Client: The target is the NIF system FeS cluster assembly NifU N-terminal domain-containing protein from Verrucomicrobiota.

Target sequence: MTKDAYREILEFHAEHPQGSEPLEDHDCEGTYRSQKTGNHCSVRIKLADGAIERLSAEVKGSALARACASLMVSALVGVRMSEARKTALGVKSFLEAKDASDLPGELIVYRSILSFPERFDCALLAWRAFLESEGS

Starting minibinder: QSIFDVLKEILKEVGKEAKKRGIPDAGDFLFFFLLELMNYEDEMKGMTVDEIADLAMDEFDEMLKESDKFSPETKKILRELFKEFLEEFKKEFQ

Structure prediction before any mutation:
């Protein structure tokens, strides 16, 4: 996949954010506010048989933070909660520990972010909110 | 034609020139800059071309300041390239 393809994926998610409206009916909720930037994300999860049936990520922040939240929603809908948490930890490790493990699907675009540590806070905002999620 | 379509084309040209000068990660930086400008999309609808150019230059300067990726010399080159192409934007959009 080319660098142009990575940028097209991120652009699409910035322009057409998936799951941007908060769910009214949910089983789990998580929030995260960045101390560095003040950006905020609220994640709500509706489960069916241990899998994520619906997922919302409401972001107050930059366009990159919204694009990355949309990527998360798109990647995690339909996934079992245990696997979704593994994916979230994998995304964090990819950026924070520079773990060169493959990321699934569209999440490969995180390779474009890796060289820009100043962008990590925005790129991880929604994933951190997701990892904070607990039953409500 | 949206202003962002024009800005995107300008940034592609800056990226091509930066690549010729041996700055391979300029493309990603310029793309993230485009994303930051999306935060101002509604405000730009009420701006003149000169005001949009000033906003874009200010944001570009801020992002260069925040970046640890590039040397000071590389930042100067990127800034000069963007400024040069931004002058073409002003002429073309008029």
């Amino acid at each position: 996949m080319t660098k142009d393809a990575y940028r097209e994926i991120l652009e699409f998610h910035a322009e057409h954010p998936q799951g941007s409206e908060p769910l009214e009916d949910h089983d789990c909720e998580g929030t995260y506010r960045s101390q560095k930037t003040g950006n905020h994300c609220s994640v709500r999860i509706k489960l069916a048989d241990g899998a994520i049936e619906r997922l919302s990520a409401e972001v107050k922040g930059s366009a990159l933070a919204r694009a990355c939240a949309s990527l998360m929603v798109s990647a995690l809908v339909g996934v079992r909660m245990s696997e979704a948490r593994k994916t979230a930890l994998g995304v964090k490790s990819f950026l924070e520990a520079k773990d060169a493990s493959d990321l699934p699907g569209e999440l490969i675009v995180y390779r474009s972010i890796l060289s820009f540590p100043e962008r990590f806070d925005c790129a991880l905002l929604a994933w951190r909110a997701f990892l904070e999620s607990e039953g409500s | 034609q949206s202003i962002f379509d024009v800005l995107k084309e300008i940034l592609k040209e800056v990226g091509k020139e930066a690549k010729k000068r041996g700055i391979p990660d300029a493309g990603d930086f310029l793309f993230f800059f485009l994303l930051e400008l999306m935060n101002y999309e509604d405000e730009m609808k009420g701006m003149t071309v000169d005001e949009i150019a000033d906003l874009a230059m200010d944001e570009f300067d801020e992002m260069l300041k925040e970046s640890d990726k590039f040397s000071p010399e590389t930042k100067k080159i990127l800034r000069e390239l963007f400024k040069e192409f931004l002058e073409e934007f002003k002429k073309e959009f008029q």

Consultant: Every structure and binding effect here is a computed estimate, untested by experiment.

Client: Could Met38→Tyr give the binder a tighter hold on the target?

Consultant: No, the predicted hold is looser. Met38, in the binder's second helix, rests against the target's Ala14 and Glu15. Tyrosine trades that packing for hydrogen bonds to target Glu11 and Glu15, which may not repay the loss because water competes for such partners. The starting design stays.

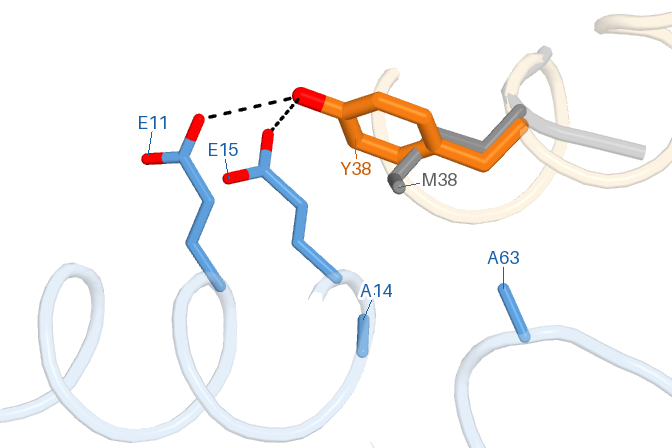
Met38→Tyr near target Glu11, Ala14, Glu15 and Ala63, with the old side chain gray, the new one orange and target residues blue. Dashes in these pictures mark polar contacts in a single prediction; the text goes by what most predictions agree on, which may be fewer bonds.

Client: True or false: Phe82→Ala strengthens binding.

Consultant: False; predicted binding is essentially unchanged. Position 82, in the binder's fourth helix, makes no lasting contact with the target as either residue. Phenylalanine stays.

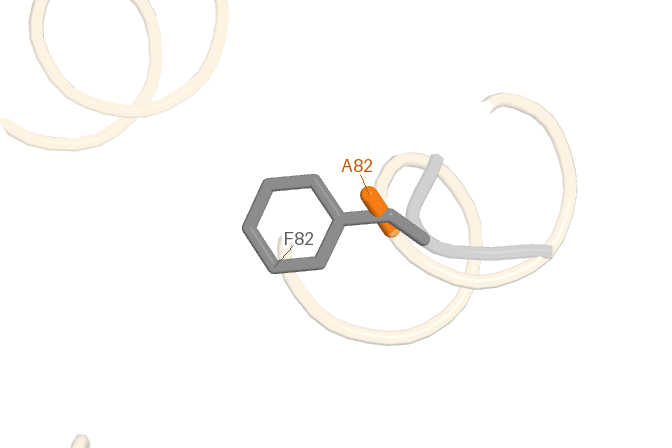
Phe82→Ala, with no target residue close enough to draw.

Client: Is the Asp28→Asn variant a stronger or a weaker binder than the best design so far?

Consultant: Neither; it is predicted to bind equivalently. Asp28, in the second helix, forms salt bridges with target Lys3 and Arg7 and touches Ser112 and Phe116. Neutral asparagine retains a hydrogen bond to Arg7 and the Phe116 contact, so the charge seems dispensable. We keep aspartate.

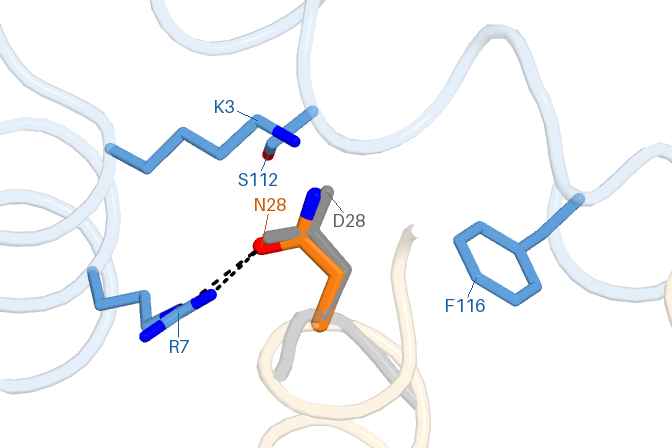
Asp28→Asn beside target Lys3, Arg7, Ser112 and Phe116.

Client: Good or bad for binding: Asp28→Gly?

Consultant: Neither, in the prediction. Glycine only grazes target Arg7 and Phe116, and binder Phe29, Phe32 and Leu35 each lose some packing. Meanwhile, binder Phe32 reaches target Arg119, and binder Asn39 hydrogen-bonds to target Arg66. Those gains may compensate, but both substitutions suggest that Asp28 is not essential. It stays nonetheless.

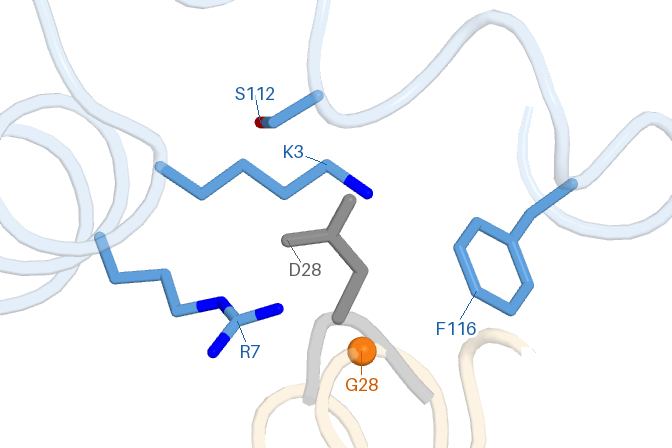
Asp28→Gly beside target Lys3, Arg7, Ser112 and Phe116.

Client: Is the Glu88→Tyr variant worth synthesizing if my goal is tighter binding?

Consultant: Probably not; modeled binding looks unchanged. Neither side chain engages the target from this spot in the fourth helix, so we leave Glu88 alone.

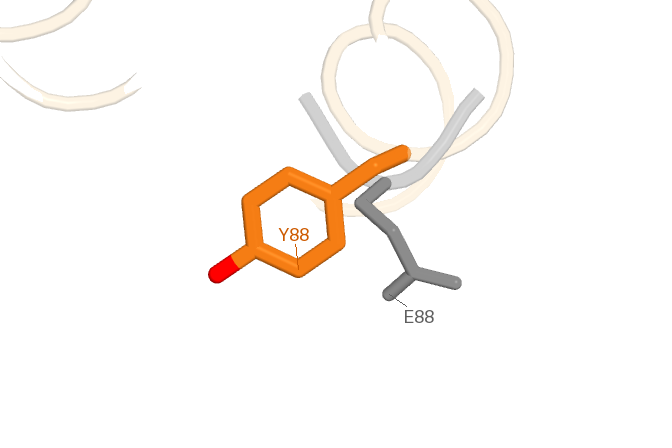
Glu88→Tyr, with no target residue in drawing range.

Client: Does Lys69→Ile raise, lower or preserve binding?

Consultant: It is predicted to lower it. Lys69, in the loop after the binder's third helix, lies against target Ser115 and Phe116. Isoleucine keeps only Phe116, and the variant fares worse despite a new salt bridge between binder Asp25 and target Lys3. Lysine's long, flexible chain probably spans this surface better than a short, branched one, and it stays.

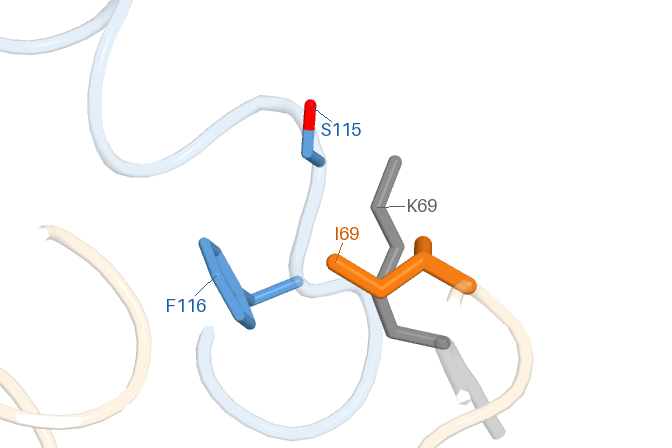
Lys69→Ile next to target Ser115 and Phe116.

Client: Could Met63→His tighten the hold?

Consultant: No, the modeled hold stays similar. Met63, in the third helix, only brushes target Arg119. Histidine hydrogen-bonds to it, and binder Asn39 gains a hydrogen bond to target Arg66. However, binder Glu36 loses its salt bridge to Arg119, and binder Phe32 and Leu35 lose some packing. The changes may cancel, and the starting design remains the best so far.

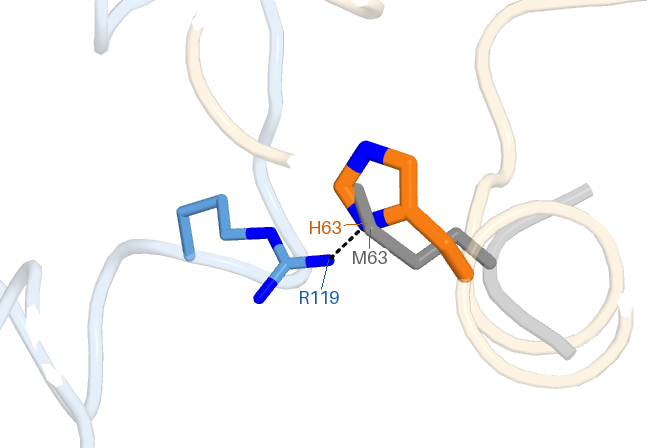
Met63→His next to target Arg119.

Client: True or false: Asn39→Asp strengthens binding.

Consultant: True, predicted binding improves. Asn39, in the second helix, hydrogen-bonds to the backbone of target Ala63. Aspartate is nearly the same shape but negatively charged, and it forms a salt bridge with target Arg66 instead. Binder Ser67 also gains a hydrogen bond to target Glu118. The charge pairing is the likeliest cause, and this becomes the best design so far.

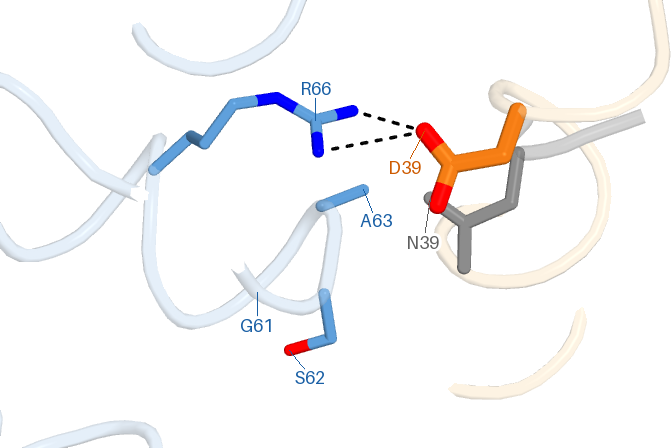
Asn39→Asp among target Gly61, Ser62, Ala63 and Arg66.

Client: Does adding Ser67→Ile make a stronger binder than that, or a weaker one?

Consultant: A stronger one, by prediction. This binder loop position gives up its hydrogen bond to target Glu118 and settles against target Phe116. Binder Phe32 and Met63 also pack against target Arg119, and binder Asp28 hydrogen-bonds to target Ser112. Covering an aromatic ring with a hydrophobic side chain plausibly outweighs the lost polar bond. The best design so far now carries Asp39 and Ile67.

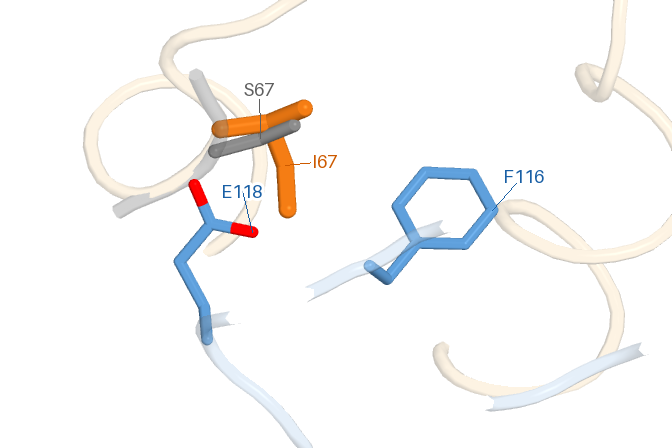
Ser67→Ile near target Phe116 and Glu118.

Client: Good or bad for binding: Leu35→Val?

Consultant: Bad, with a large predicted loss. Leu35, in the second helix, sits against target Leu64. Valine touches both Leu64 and Ala63, and binder Asp39 gains a hydrogen bond to Ala63's backbone, so the contacts alone don't explain the drop. Valine is shorter and less suited to helices, which may spoil the fit. Leucine stays.

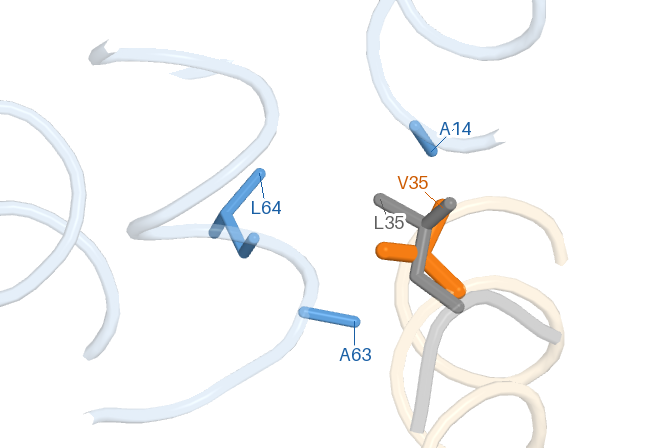
Leu35→Val near target Ala14, Ala63 and Leu64.

Client: Would the Leu34→Tyr variant be worth making for tighter binding?

Consultant: Probably not; predicted binding is about the same. Leu34, also in the second helix, has no persistent target contact. Tyrosine reaches target Glu11, while binder Asp28 loses its hydrogen bond to target Ser112. The extra reach seems to add little, so we keep leucine.

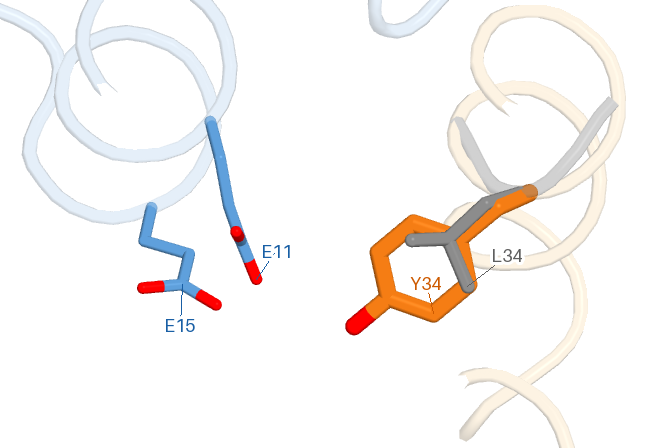
Leu34→Tyr near target Glu11 and Glu15.

Client: Indicate whether Asp68→Thr raises, lowers or preserves binding.

Consultant: It is expected to preserve it. Binder loop residue Asp68 hydrogen-bonds through its backbone to target Glu118, which brings like charges close. Threonine keeps that bond, removes the repulsion and adds packing and further hydrogen bonding with Glu118. Among other shifts, binder Lys69 loses a hydrogen bond to target Ser115's backbone, which may offset the gain. Aspartate stays.

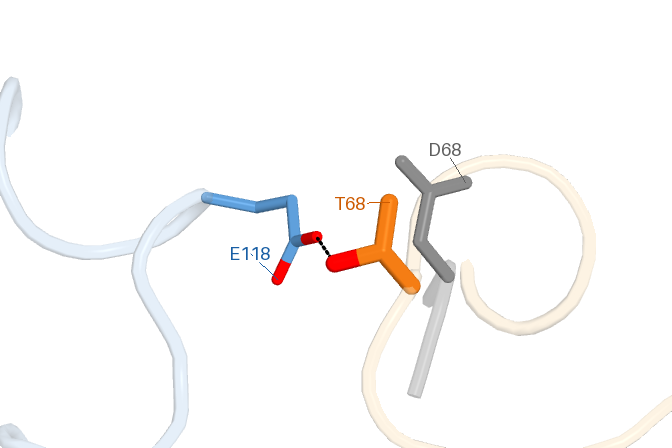
Asp68→Thr beside target Glu118.

Client: Could Phe31→Ile give a tighter hold?

Consultant: No, the computed hold is looser. From the second helix, Phe31 lies across target Arg7, Leu10 and Glu11. Isoleucine misses Glu11, although binder Leu34 now touches it. The salt bridge from binder Asp28 to Arg7 also disappears, as do the contacts of binder Met63 with target Arg119 and binder Lys69 with target Ser115's backbone. A broad ring probably seats the helix better, so Phe31 stays.

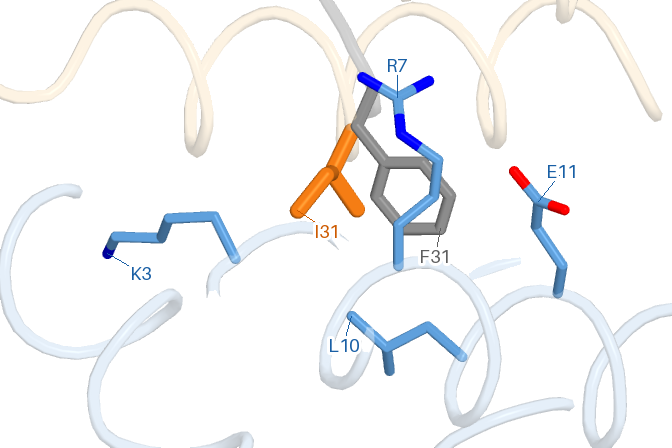
Phe31→Ile near target Lys3, Arg7, Leu10 and Glu11.

Client: True or false: Lys12→Gln strengthens binding.

Consultant: False; modeled binding is essentially unchanged. Neither residue makes sustained contact with the target from this spot in the first helix, and lysine is kept.

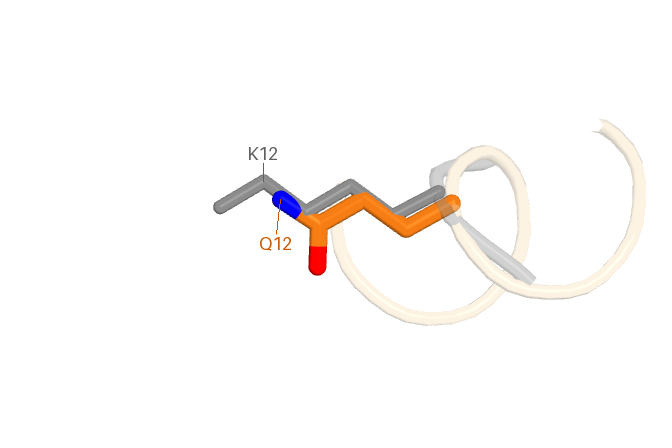
Lys12→Gln, with no target residue near enough to show.

Client: Which describes the Leu35→Phe variant: stronger than the best design so far, or weaker?

Consultant: Much weaker, the prediction says. Phenylalanine reaches beyond target Leu64 to Leu10, Ala14, Ala63 and Ala67, and binder Asp39 and Glu66 gain contacts too. Yet binder Asp25 comes away from target Phe116, and binder Asp28 from target Ser112, so the ring may shift the binder's seating. With valine also faring poorly, this site seems to need leucine's particular size and shape, and we keep it.

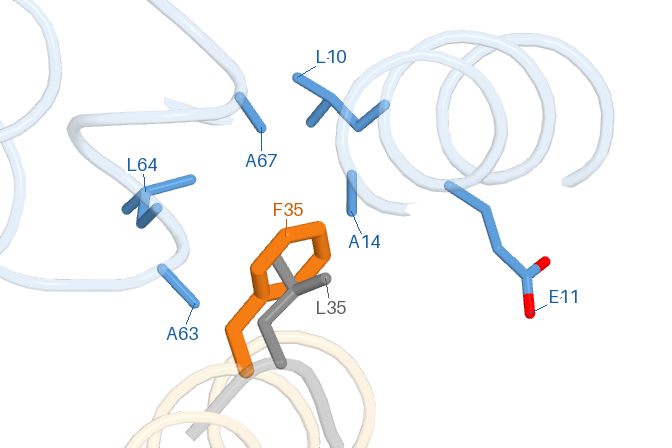
Leu35→Phe among target Leu10, Glu11, Ala14, Ala63, Leu64 and Ala67.

Client: Good or bad for binding: Glu36→Arg?

Consultant: Neither, as predicted. Glu36, in the second helix, forms a salt bridge with target Arg119, and arginine puts a like charge there instead. Binder Met63 also loses touch with Arg119, while binder Asp39 gains a hydrogen bond to target Ala63's backbone. The contacts don't readily explain this tolerance, though binder Glu66 still pairs with Arg119. Glutamate stays.

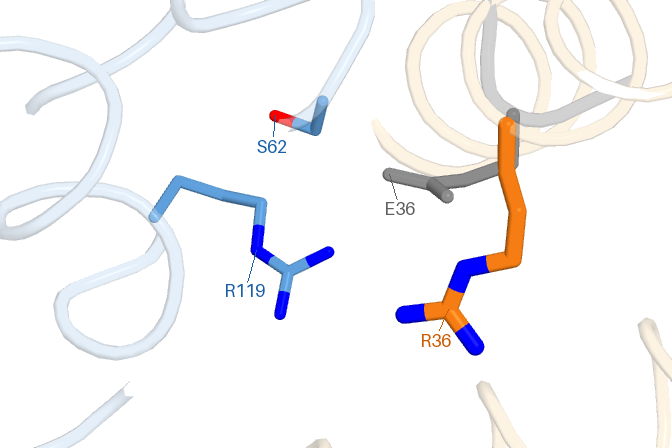
Glu36→Arg near target Ser62 and Arg119.

Client: Which design is best overall?

Consultant: The one combining Asn39→Asp and Ser67→Ile. It is predicted to bind far better than the starting design, with a confidently modeled interface.

Final sequence: QSIFDVLKEILKEVGKEAKKRGIPDAGDFLFFFLLELMDYEDEMKGMTVDEIADLAMDEFDEMLKEIDKFSPETKKILRELFKEFLEEFKKEFQ

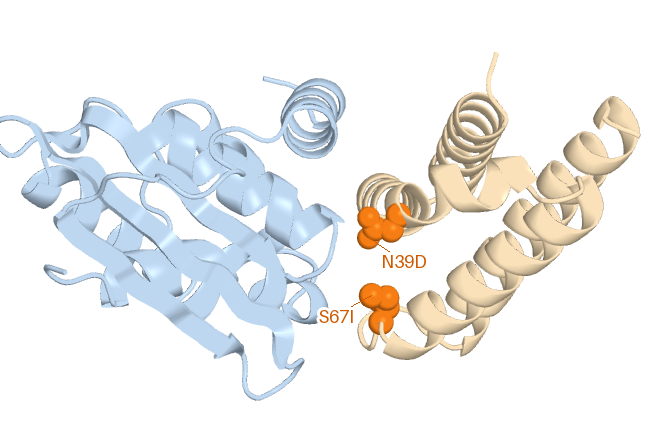
The final complex, with the target pale blue, the binder pale orange and the side chains that differ from the start as orange spheres.

Client: What does this target want from a binder?

Consultant: The predictions favor a closely fitted hydrophobic face on the binder's second helix: aromatic Phe31 across target Arg7, Leu10 and Glu11, Leu35 against target Leu64, and flexible Met38 against target Ala14 and Glu15. Binder Phe32 reaches from target Leu64 to Phe116 and Arg119, though no mutation tests its importance.

They also favor a negative charge at binder position 39 for target Arg66, a hydrophobic side chain at 67 for target Phe116, and a long lysine at 69 for target Ser115 and Phe116. The salt bridges from binder positions 28 and 36 appear individually dispensable, and mutations away from the interface, at 12, 82 and 88, make little predicted difference.

The models argue against valine or phenylalanine at 35 above all, and against isoleucine at 31 or 69 and tyrosine at 38. On this surface, they favor a good fit over simply adding contacts.